Researcher: The target is a DUF721 domain-containing protein from Bacteria, and the binder is a three-helix minibinder of 69 residues. Here are both starting sequences.

Target: MNTLSSILEKIFSDPTLRSHYVEAKILTLYPRAVGKKIAGISKAVSFSNGILVVRVSSAAWRNELNLMTLQIREILNKELGEQKINKIIFR

Starting binder: SITSTIAYLIEMANIIEENPLDADALKRAKKSVKDFSDNLKKEDPEAYEKAEEGIKALLSYIESLLKAQ

Backbone model:
């Protein structure tokens, strides 16, 4: 253990807090993982029970992102280092 | 919310790992830990009791970095 990150991991090892921590990591990761263009027209708003909810600014972009769902999920799970995200809802 | 204060802690931890001698960043990180602690204690006292030792360790670590300036 070496840094702030290792202390944070110890704090959030508690099951009650772990789900909040995982959600916060995914919401923080989203804009970096999807890139500037997609991050400019969408925002990750919640994660629970394997389901990521993303708010999208227009119906046209929502349809576009739905076609990319598997790619986005794979990118996010790879960046997370775990297979936590099972479904993405673009709304 | 608890999730948003955790998200800010994660962001501050990343900033400090890139610049561990940045005193302004360390002061902001210390405030963010205190804000998380206060929010957790208010919103979920049981979770606070379990996290209290870790929160104290986190504050102590940040203080040690500030003193090393």
């Amino acid at each position: 253990m070496n840094t702030l990150s290792s202390i944070l991991e110890k704090i959030f090892s508690d099951p009650t807090l772990r789900s909040h921590y995982v959600e916060a990591k995914i919401l923080t990761l989203y804009p970096r993982a999807v890139g500037k263009k997609i991050a400019g027209i969408s925002k990750a708003v919640s994660f629970s029970n394997g389901i990521l909810v993303v708010r999208v600014s227009s119906a046209a972009w929502r349809n576009e992102l739905n076609l990319m769902t598997l790619q986005i999920r794979e990118i996010l799970n790879k960046e997370l280092g775990e297979q936590k995200i099972n479904k993405i809802i673009f709304r | 919310s608890i999730t948003s204060t955790i998200a800010y802690l994660i962001e501050m931890a990343n900033i400090i790992e890139e610049n561990p001698l940045d005193a302004d960043a360390l002061k902001r990180a210390k405030k963010s830990v205190k804000d998380f602690s206060d929010n957790l204690k208010k919103e979920d006292p049981e979770a606070y009791e379990k996290a209290e030792e870790g929160i104290k360790a986190l504050l102590s670590y940040i203080e040690s970095l500030l003193k090393a300036q």

How does the starting design sit?

Modeller: Mostly through helix 1, which lies against the target's helices. Binder I6 is the centre, packing on target F12, H20, Y21 and A24. Binder I10 reaches target Y21, A24 and K25, I2 covers target H20, and T3 hydrogen-bonds to target H20 and E23. Further along, binder L9 meets target L8, I16 meets target L4, and E17 hydrogen-bonds to target S5. Helix 3 adds L58, Y61 and I62 around target L4, while K50 lies on target D14. Helix 2 gives F36 on target F12 and L40 on target L17. Everything here, poses and outcomes alike, is a structural model's prediction: likely, but not tested in any experiment.

Researcher: Start with I2L, near the beginning of helix 1. Is that mutation a gain, a loss or neutral for binding?

Modeller: Neutral, by prediction, so the best design so far keeps I2. Leucine still packs on target H20, as isoleucine does. The two are similar in size and equally greasy, which probably explains the small effect. T3 loses its hydrogen bond to target H20.

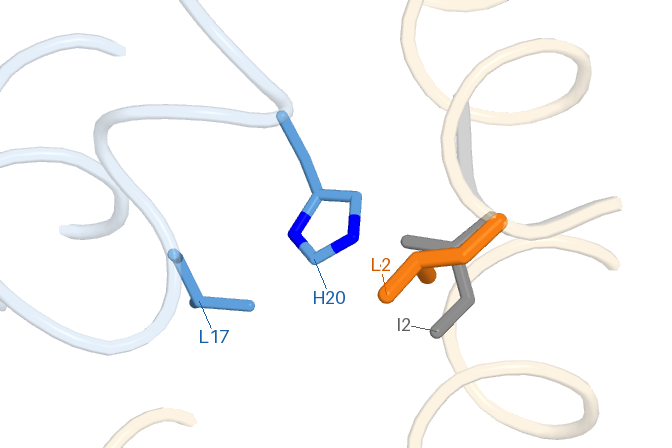
I2L in close-up, with the old side chain gray, the new one orange and target residues L17 and H20 blue. These views use one predicted model apiece and draw its polar contacts as dashes; some don't hold up in repeat predictions, and the text doesn't count them.

Researcher: Next, L9F+E17T on helix 1 with G54F on helix 3. Tell me plainly: does the mutant help or harm binding?

Modeller: Neither, really, according to the model, and none of the three is kept. F9 only grazes target L8, and T17 loses the hydrogen bond to target S5. F54 fills a spot where glycine made only slight contact, packing on target I7, L8 and I11. Binder F36, L40 and A47 meanwhile lose their contacts with target F12 and L17. Gains and losses may offset each other.

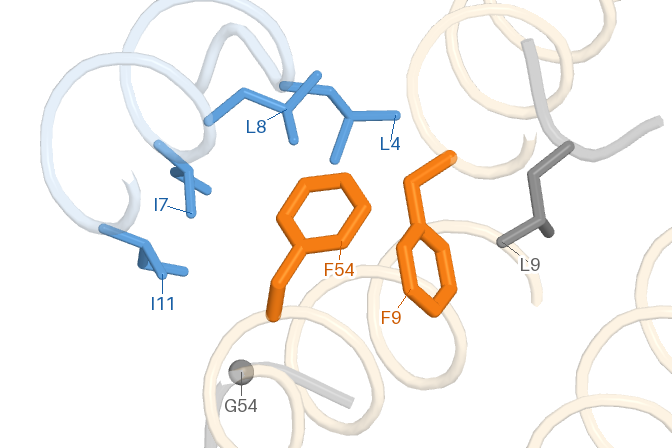
L9F and G54F, with the old binder laid onto the new pose, near target residues L4, I7, L8 and I11.

Researcher: How would you characterise the impact of F36Y+A51E+I62L on the bound state? F36 is on helix 2, the other two on helix 3.

Modeller: Strongly destabilised, in the prediction; the best design so far stands. Y36 still packs on target F12, and L62 still packs on target L4. E51 now packs on target I11 and L17, but its negative charge lies close to target D14, also negative. That repulsion is a plausible contributor, though the three mutations aren't separated.

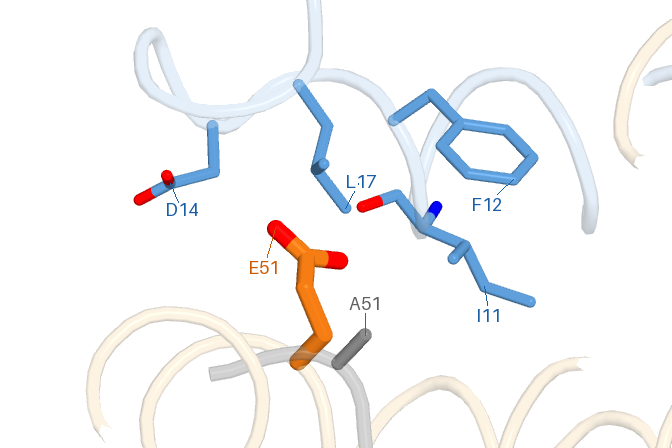
A51E in close-up, with target residues I11, F12, D14 and L17.

Researcher: If you tried I16L alone, towards the end of helix 1, what outcome would you anticipate?

Modeller: Essentially no change is predicted, and I16 stays. Isoleucine packs on target L4; leucine touches target L4 and N2 only lightly. T3 also loses its hydrogen bond to target H20. The contacts look a little poorer, yet the prediction hardly moves, so this contact may matter little by itself.

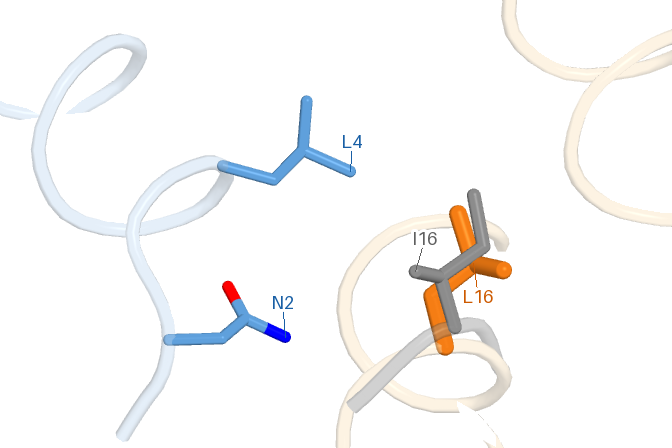
I16L in close-up, with target residues N2 and L4.

Researcher: Relative to the best design so far, would I6T+I10V on helix 1, plus A47V on helix 3, raise or lower binding?

Modeller: Neither; predicted binding is about level, and the mutations are dropped. T6 loses target H20 but keeps F12, Y21 and A24. V10 keeps only target Y21, giving up A24 and K25. V47 still packs on target L17 and adds T16. Binder L9 and F36 also pick up contacts, with target F12 and with target I11 and L17, which may make up for the trimmed side chains.

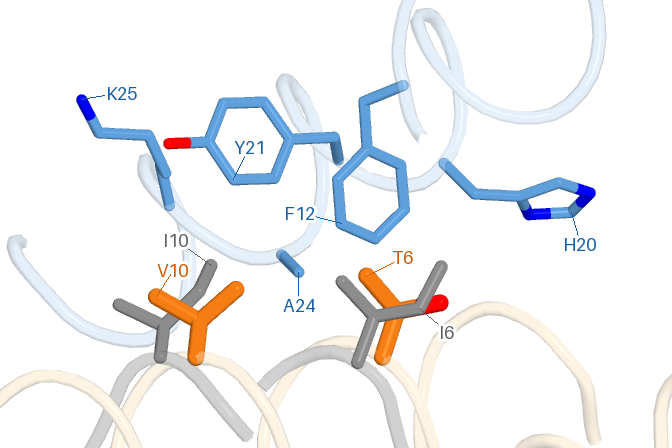
I6T and I10V in close-up, with target residues F12, H20, Y21, A24 and K25.

Researcher: Does binding survive L9F on its own?

Modeller: Yes, intact, as far as the model can tell, but with no improvement to carry forward. F9 keeps target L8 and adds target F12. Both are greasy neighbours, so a large aromatic ring plausibly suits them as well as leucine does. Binder E11 also gains a salt bridge with target R32, without any predicted benefit overall.

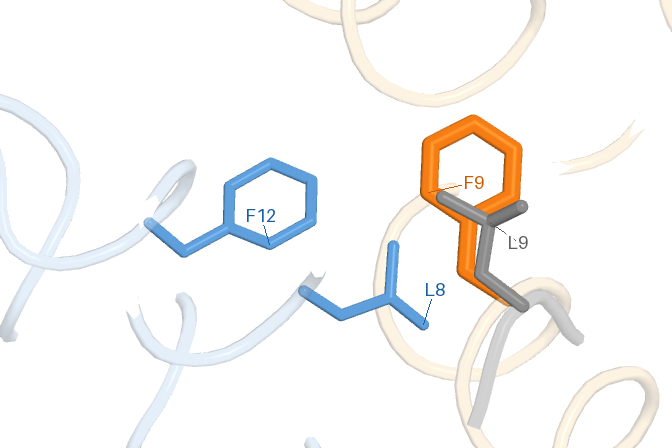
L9F in close-up, with target residues L8 and F12.

Researcher: Now I2A+I6V on helix 1 with F36V on helix 2. Gain, loss or neutral?

Modeller: Loss, and a large one by prediction, so all three are rejected. The model can't settle on a trustworthy pose for this mutant, which leaves no new contacts to compare. What is at stake is clear from before: I2 on target H20, I6 on target F12, H20, Y21 and A24, and F36 on target F12. All three side chains shrink, so lost greasy surface is a reasonable suspicion, but no single mutation can be blamed.

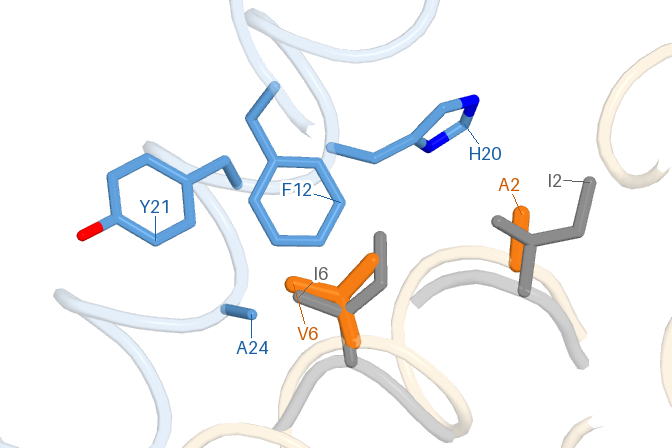
I2A and I6V in close-up, with target residues F12, H20, Y21 and A24.

Researcher: Take T3L on helix 1, with G54W and Y61I on helix 3. Does it help or harm?

Modeller: It harms, and the predicted drop is large; nothing is adopted. L3 still packs on target E23 and A24 but can't make T3's hydrogen bonds to target H20 and E23. W54 packs on target I11, F12 and L17. I61 keeps target L4 and loses T3 and I7, while K50 leaves target D14. Losing polar partners may contribute, but the three mutations can't be told apart.

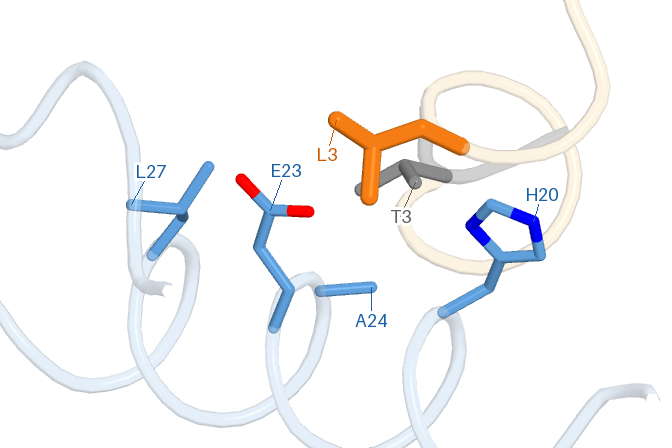
T3L in close-up, with target residues H20, E23, A24 and L27.

Researcher: And the impact of I2V+I10Q+Y61A on the bound state, with two changes on helix 1 and one on helix 3?

Modeller: Unaltered, in the model's estimate, so the best design so far remains. V2 still packs on target H20. Q10 only brushes target L8 and Y21, and A61 only brushes target L4 and I7. T3 even loses both hydrogen bonds. Against that, binder D44 gains a hydrogen bond to target H20, and A51 and A57 pack on target L17 and I7. Those new contacts may compensate.

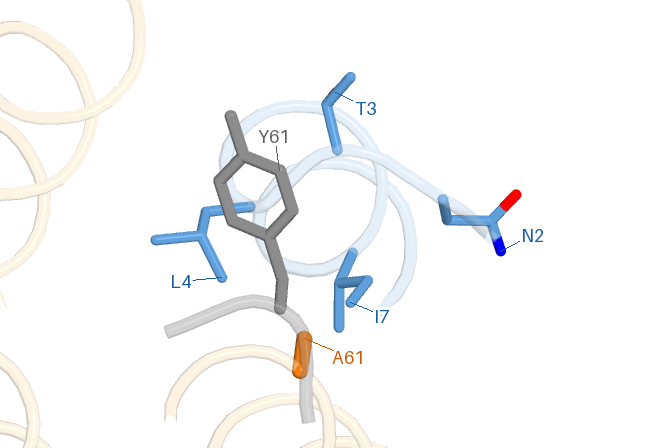
Y61A in close-up, with target residues N2, T3, L4 and I7.

Researcher: If you tried E17D at the end of helix 1, with A47V and E53K on helix 3, what would you anticipate?

Modeller: An improvement, and a large one by prediction. All three mutations are carried forward. D17 packs on target T3 and L4 and hydrogen-bonds to target S5 and to the backbone of L4 and S5, where E17 had only the S5 bond. Binder N14 also bonds to target S5, and L9 reaches target F12. V47 loses target L17, and K53 merely grazes target I11. The richer polar network around D17 is the likeliest reason, but the mutations come together, so the credit isn't settled.

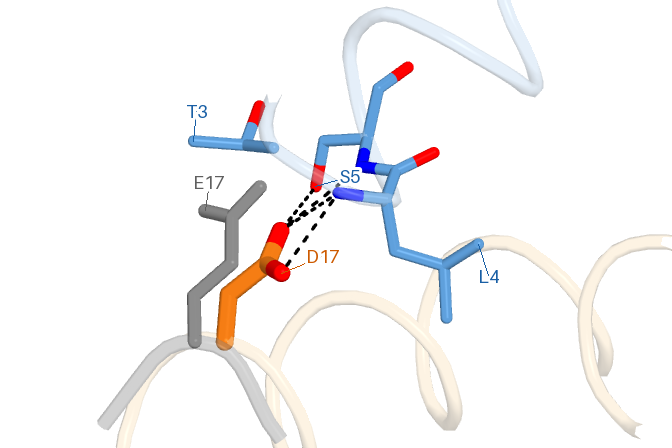
E17D in close-up, with target residues T3, L4 and S5.

Researcher: On that new best, would A29K on helix 2 raise or lower binding?

Modeller: Raise it, most likely, by a clear margin; K29 is carried forward. Neither alanine nor lysine touches the target here. Elsewhere, binder E18 gains a salt bridge with target R32 and I10 adds target T28, while L58 loses target L8. The contacts don't show how K29 would cause this.

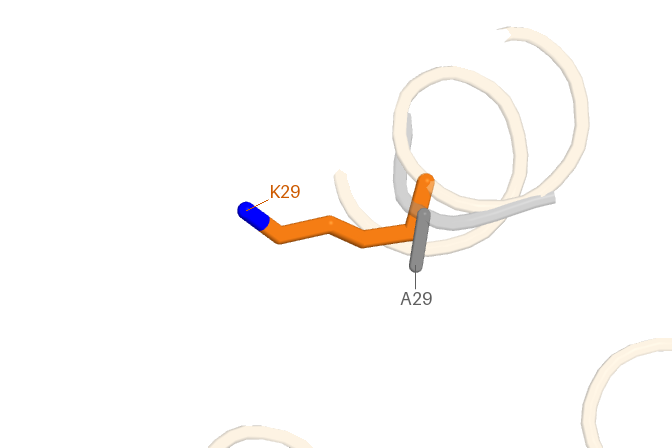
A29K in close-up, with no target residue near enough to be drawn.

Researcher: Does binding survive G54Y, on helix 3?

Modeller: No, it weakens severely in the prediction, so G54 stays. Glycine lightly touches target L8, I11 and F12. Y54 packs on target F12, but binder L9 loses that same residue, I16 loses target L4 and K50 loses target L17. The tyrosine is probably too bulky here, gaining one contact at its neighbours' expense.

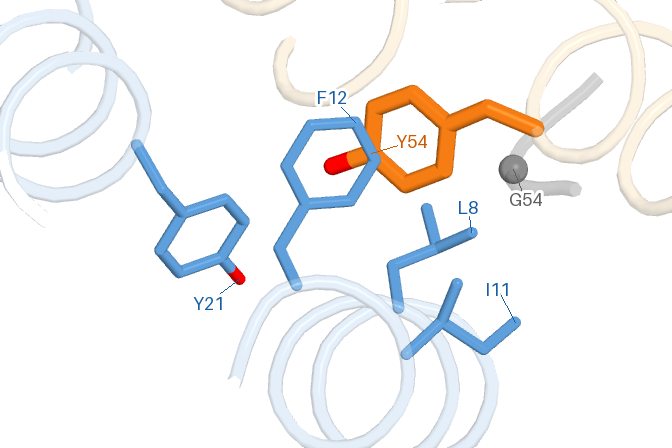
G54Y in close-up, with target residues L8, I11, F12 and Y21.

Researcher: E18D, at the end of helix 1: gain, loss or neutral?

Modeller: Neutral, the model suggests, and E18 is kept. The salt bridge to target R32 disappears, and D18 has no steady contact. Aspartate carries the same charge on a shorter side chain, which may be why it falls short. The bridge seems to add little to predicted binding.

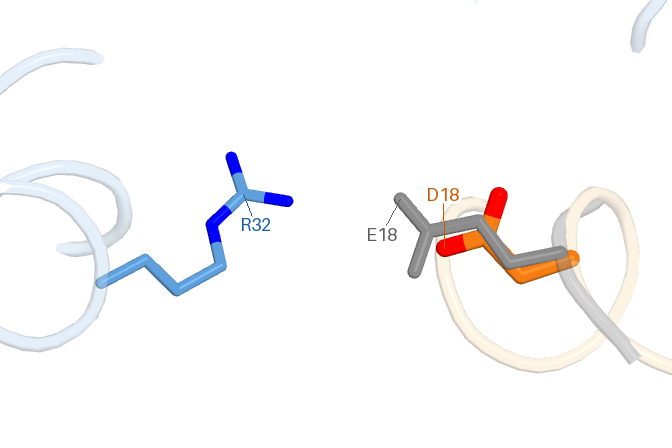
E18D in close-up, with target residue R32.

Researcher: Tell me plainly about A7P+I10E+N14H, all on helix 1.

Modeller: It harms, with a large predicted loss, and is discarded. P7 still packs on target A24. E10 keeps target Y21, A24 and K25, adding a hydrogen bond to Y21 but losing T28. H14 swaps its hydrogen bond from target S5 to R32, and T3 loses its bonds to target H20 and E23. Proline generally fits poorly within a helix, so P7 is one suspect among three.

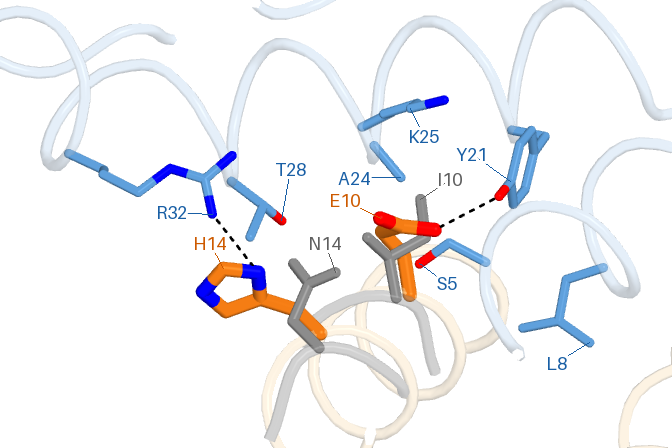
I10E and N14H in close-up, with target residues S5, L8, Y21, A24, K25, T28 and R32.

Researcher: What about I16L on helix 1, P20E in the loop after it and Y61H on helix 3? How is the bound state affected?

Modeller: It's expected to be unaltered, and the best design so far doesn't change. L16 still packs on target L4. Position 20 touches nothing before or after. H61 keeps target L4 but loses I7, while K53 gains target I11. The main greasy contacts largely persist, which fits the flat result.

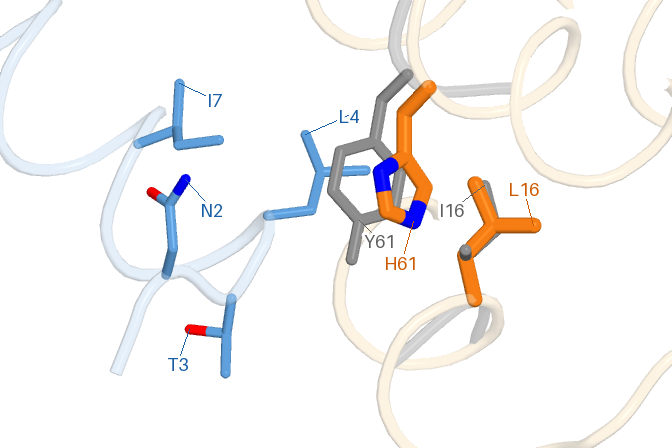
Y61H and I16L in close-up, with target residues N2, T3, L4 and I7.

Researcher: If you tried I6S alone, in the middle of the helix 1 contact, what would you anticipate?

Modeller: A decline, predicted to be plain rather than drastic, so I6 remains. Isoleucine packs on target F12, H20, Y21 and A24; serine keeps only Y21. Binder A7 also loses target A24, and I10 loses T28. Serine is small and polar, so it likely covers this greasy patch poorly.

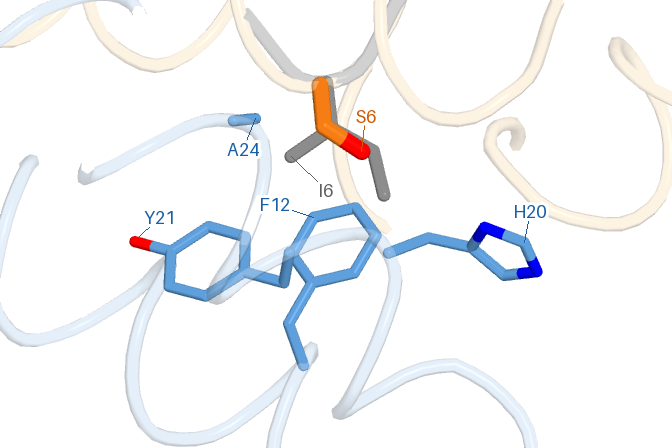
I6S in close-up, with target residues F12, H20, Y21 and A24.

Researcher: Would L9V, also alone, raise or lower binding?

Modeller: Lower it, most likely, by a plain margin; L9 is retained. V9 exchanges target F12 for L8. D17 loses target T3 and its bond to the backbone of L4, and I16 loses target L4. New contacts, including a salt bridge from binder E11 to target R32, don't rescue the prediction. Valine is shorter than leucine, so it probably fills the space less well.

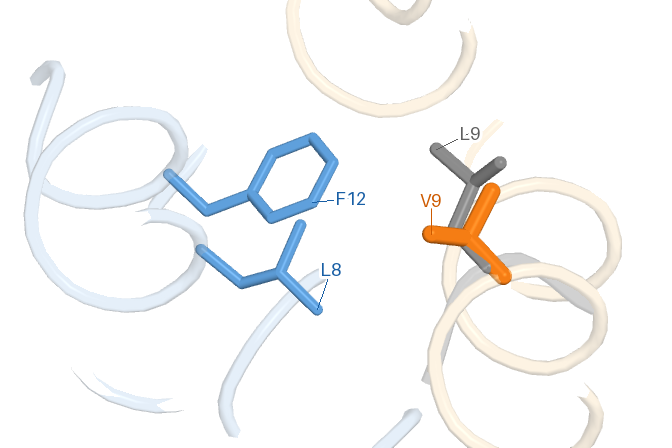
L9V in close-up, with target residues L8 and F12.

Researcher: Does binding survive I10F+E11Q+A13G, all on helix 1?

Modeller: No, it weakens greatly by prediction, and none is accepted. F10 keeps target Y21 but trades A24, K25 and T28 for L8 and F12. Q11 still packs on target T28. G13 barely reaches target L4, I16 loses it, and D17 loses both L4 packing and its bond to the backbone of S5. The bulkier ring at position 10 may disturb the fit, but the mutations aren't isolated.

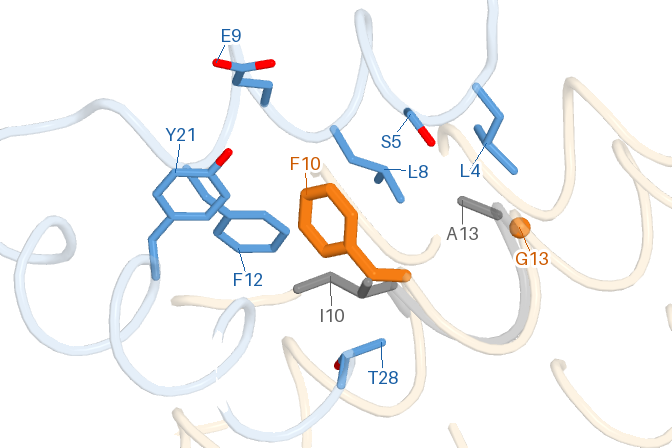
I10F and A13G in close-up, with target residues L4, S5, L8, E9, F12, Y21 and T28.

Researcher: Then I10Y+I16L on helix 1 with G54P on helix 3: gain, loss or neutral?

Modeller: Loss, again large in the prediction, so the best design so far is unchanged. Y10 keeps target Y21, K25 and T28 but drops A24. L16 only grazes target L4. P54 packs on target I11 and F12, while L9 loses F12 and Y61 loses target I7. Proline within helix 3 is a plausible problem, though not a proven one.

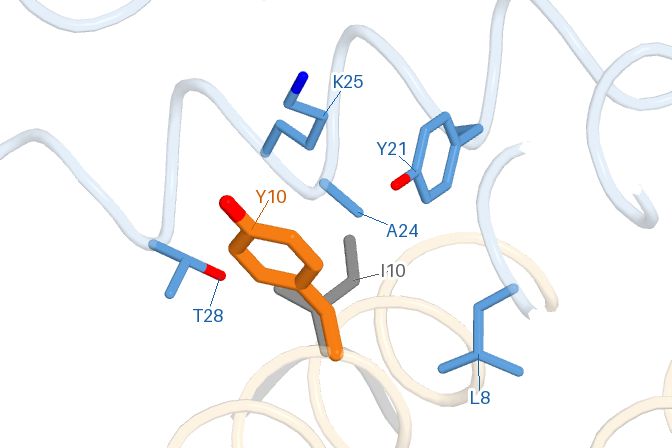
I10Y in close-up, with target residues L8, Y21, A24, K25 and T28.

Researcher: So which design finishes best?

Modeller: The starting design with E17D+A47V+E53K+A29K, predicted to bind far better than the start.

Final binder: SITSTIAYLIEMANIIDENPLDADALKRKKKSVKDFSDNLKKEDPEVYEKAEKGIKALLSYIESLLKAQ

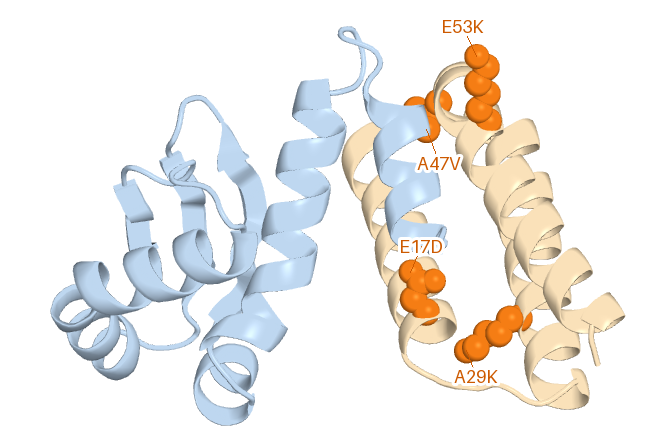
The whole final complex, target pale blue and binder pale orange, with the side chains that differ from the start as orange spheres.

Researcher: What does this target want from a binder?

Modeller: The predictions favor a greasy helix 1 against target F12, H20, Y21 and A24. Position 6 is the clearest case: keep isoleucine and avoid serine, though threonine passes in one combination. Position 9 wants a large greasy side chain, leucine or phenylalanine, rather than valine. At position 2, leucine does as well as isoleucine, and valine passes in a combination; alanine appears only in a failed one. Position 16 accepts isoleucine or leucine.

Position 10 is less certain. Valine and glutamine pass in combinations, while glutamate, phenylalanine and tyrosine occur only in poor ones. Isoleucine is the safe choice.

By target S5, a short acidic side chain at position 17 looks attractive, with N14 beside it, but D17's benefit is never isolated. K29 helps for reasons the contacts don't reveal. The E18 salt bridge looks dispensable.

On helix 3, keep glycine at 54: tyrosine alone is costly, and although phenylalanine passes once in a combination, tryptophan and proline appear only in failures. Position 61 tolerates alanine or histidine in combinations. Be wary of negative charge near target D14, and of proline inside helices, though neither is tested alone.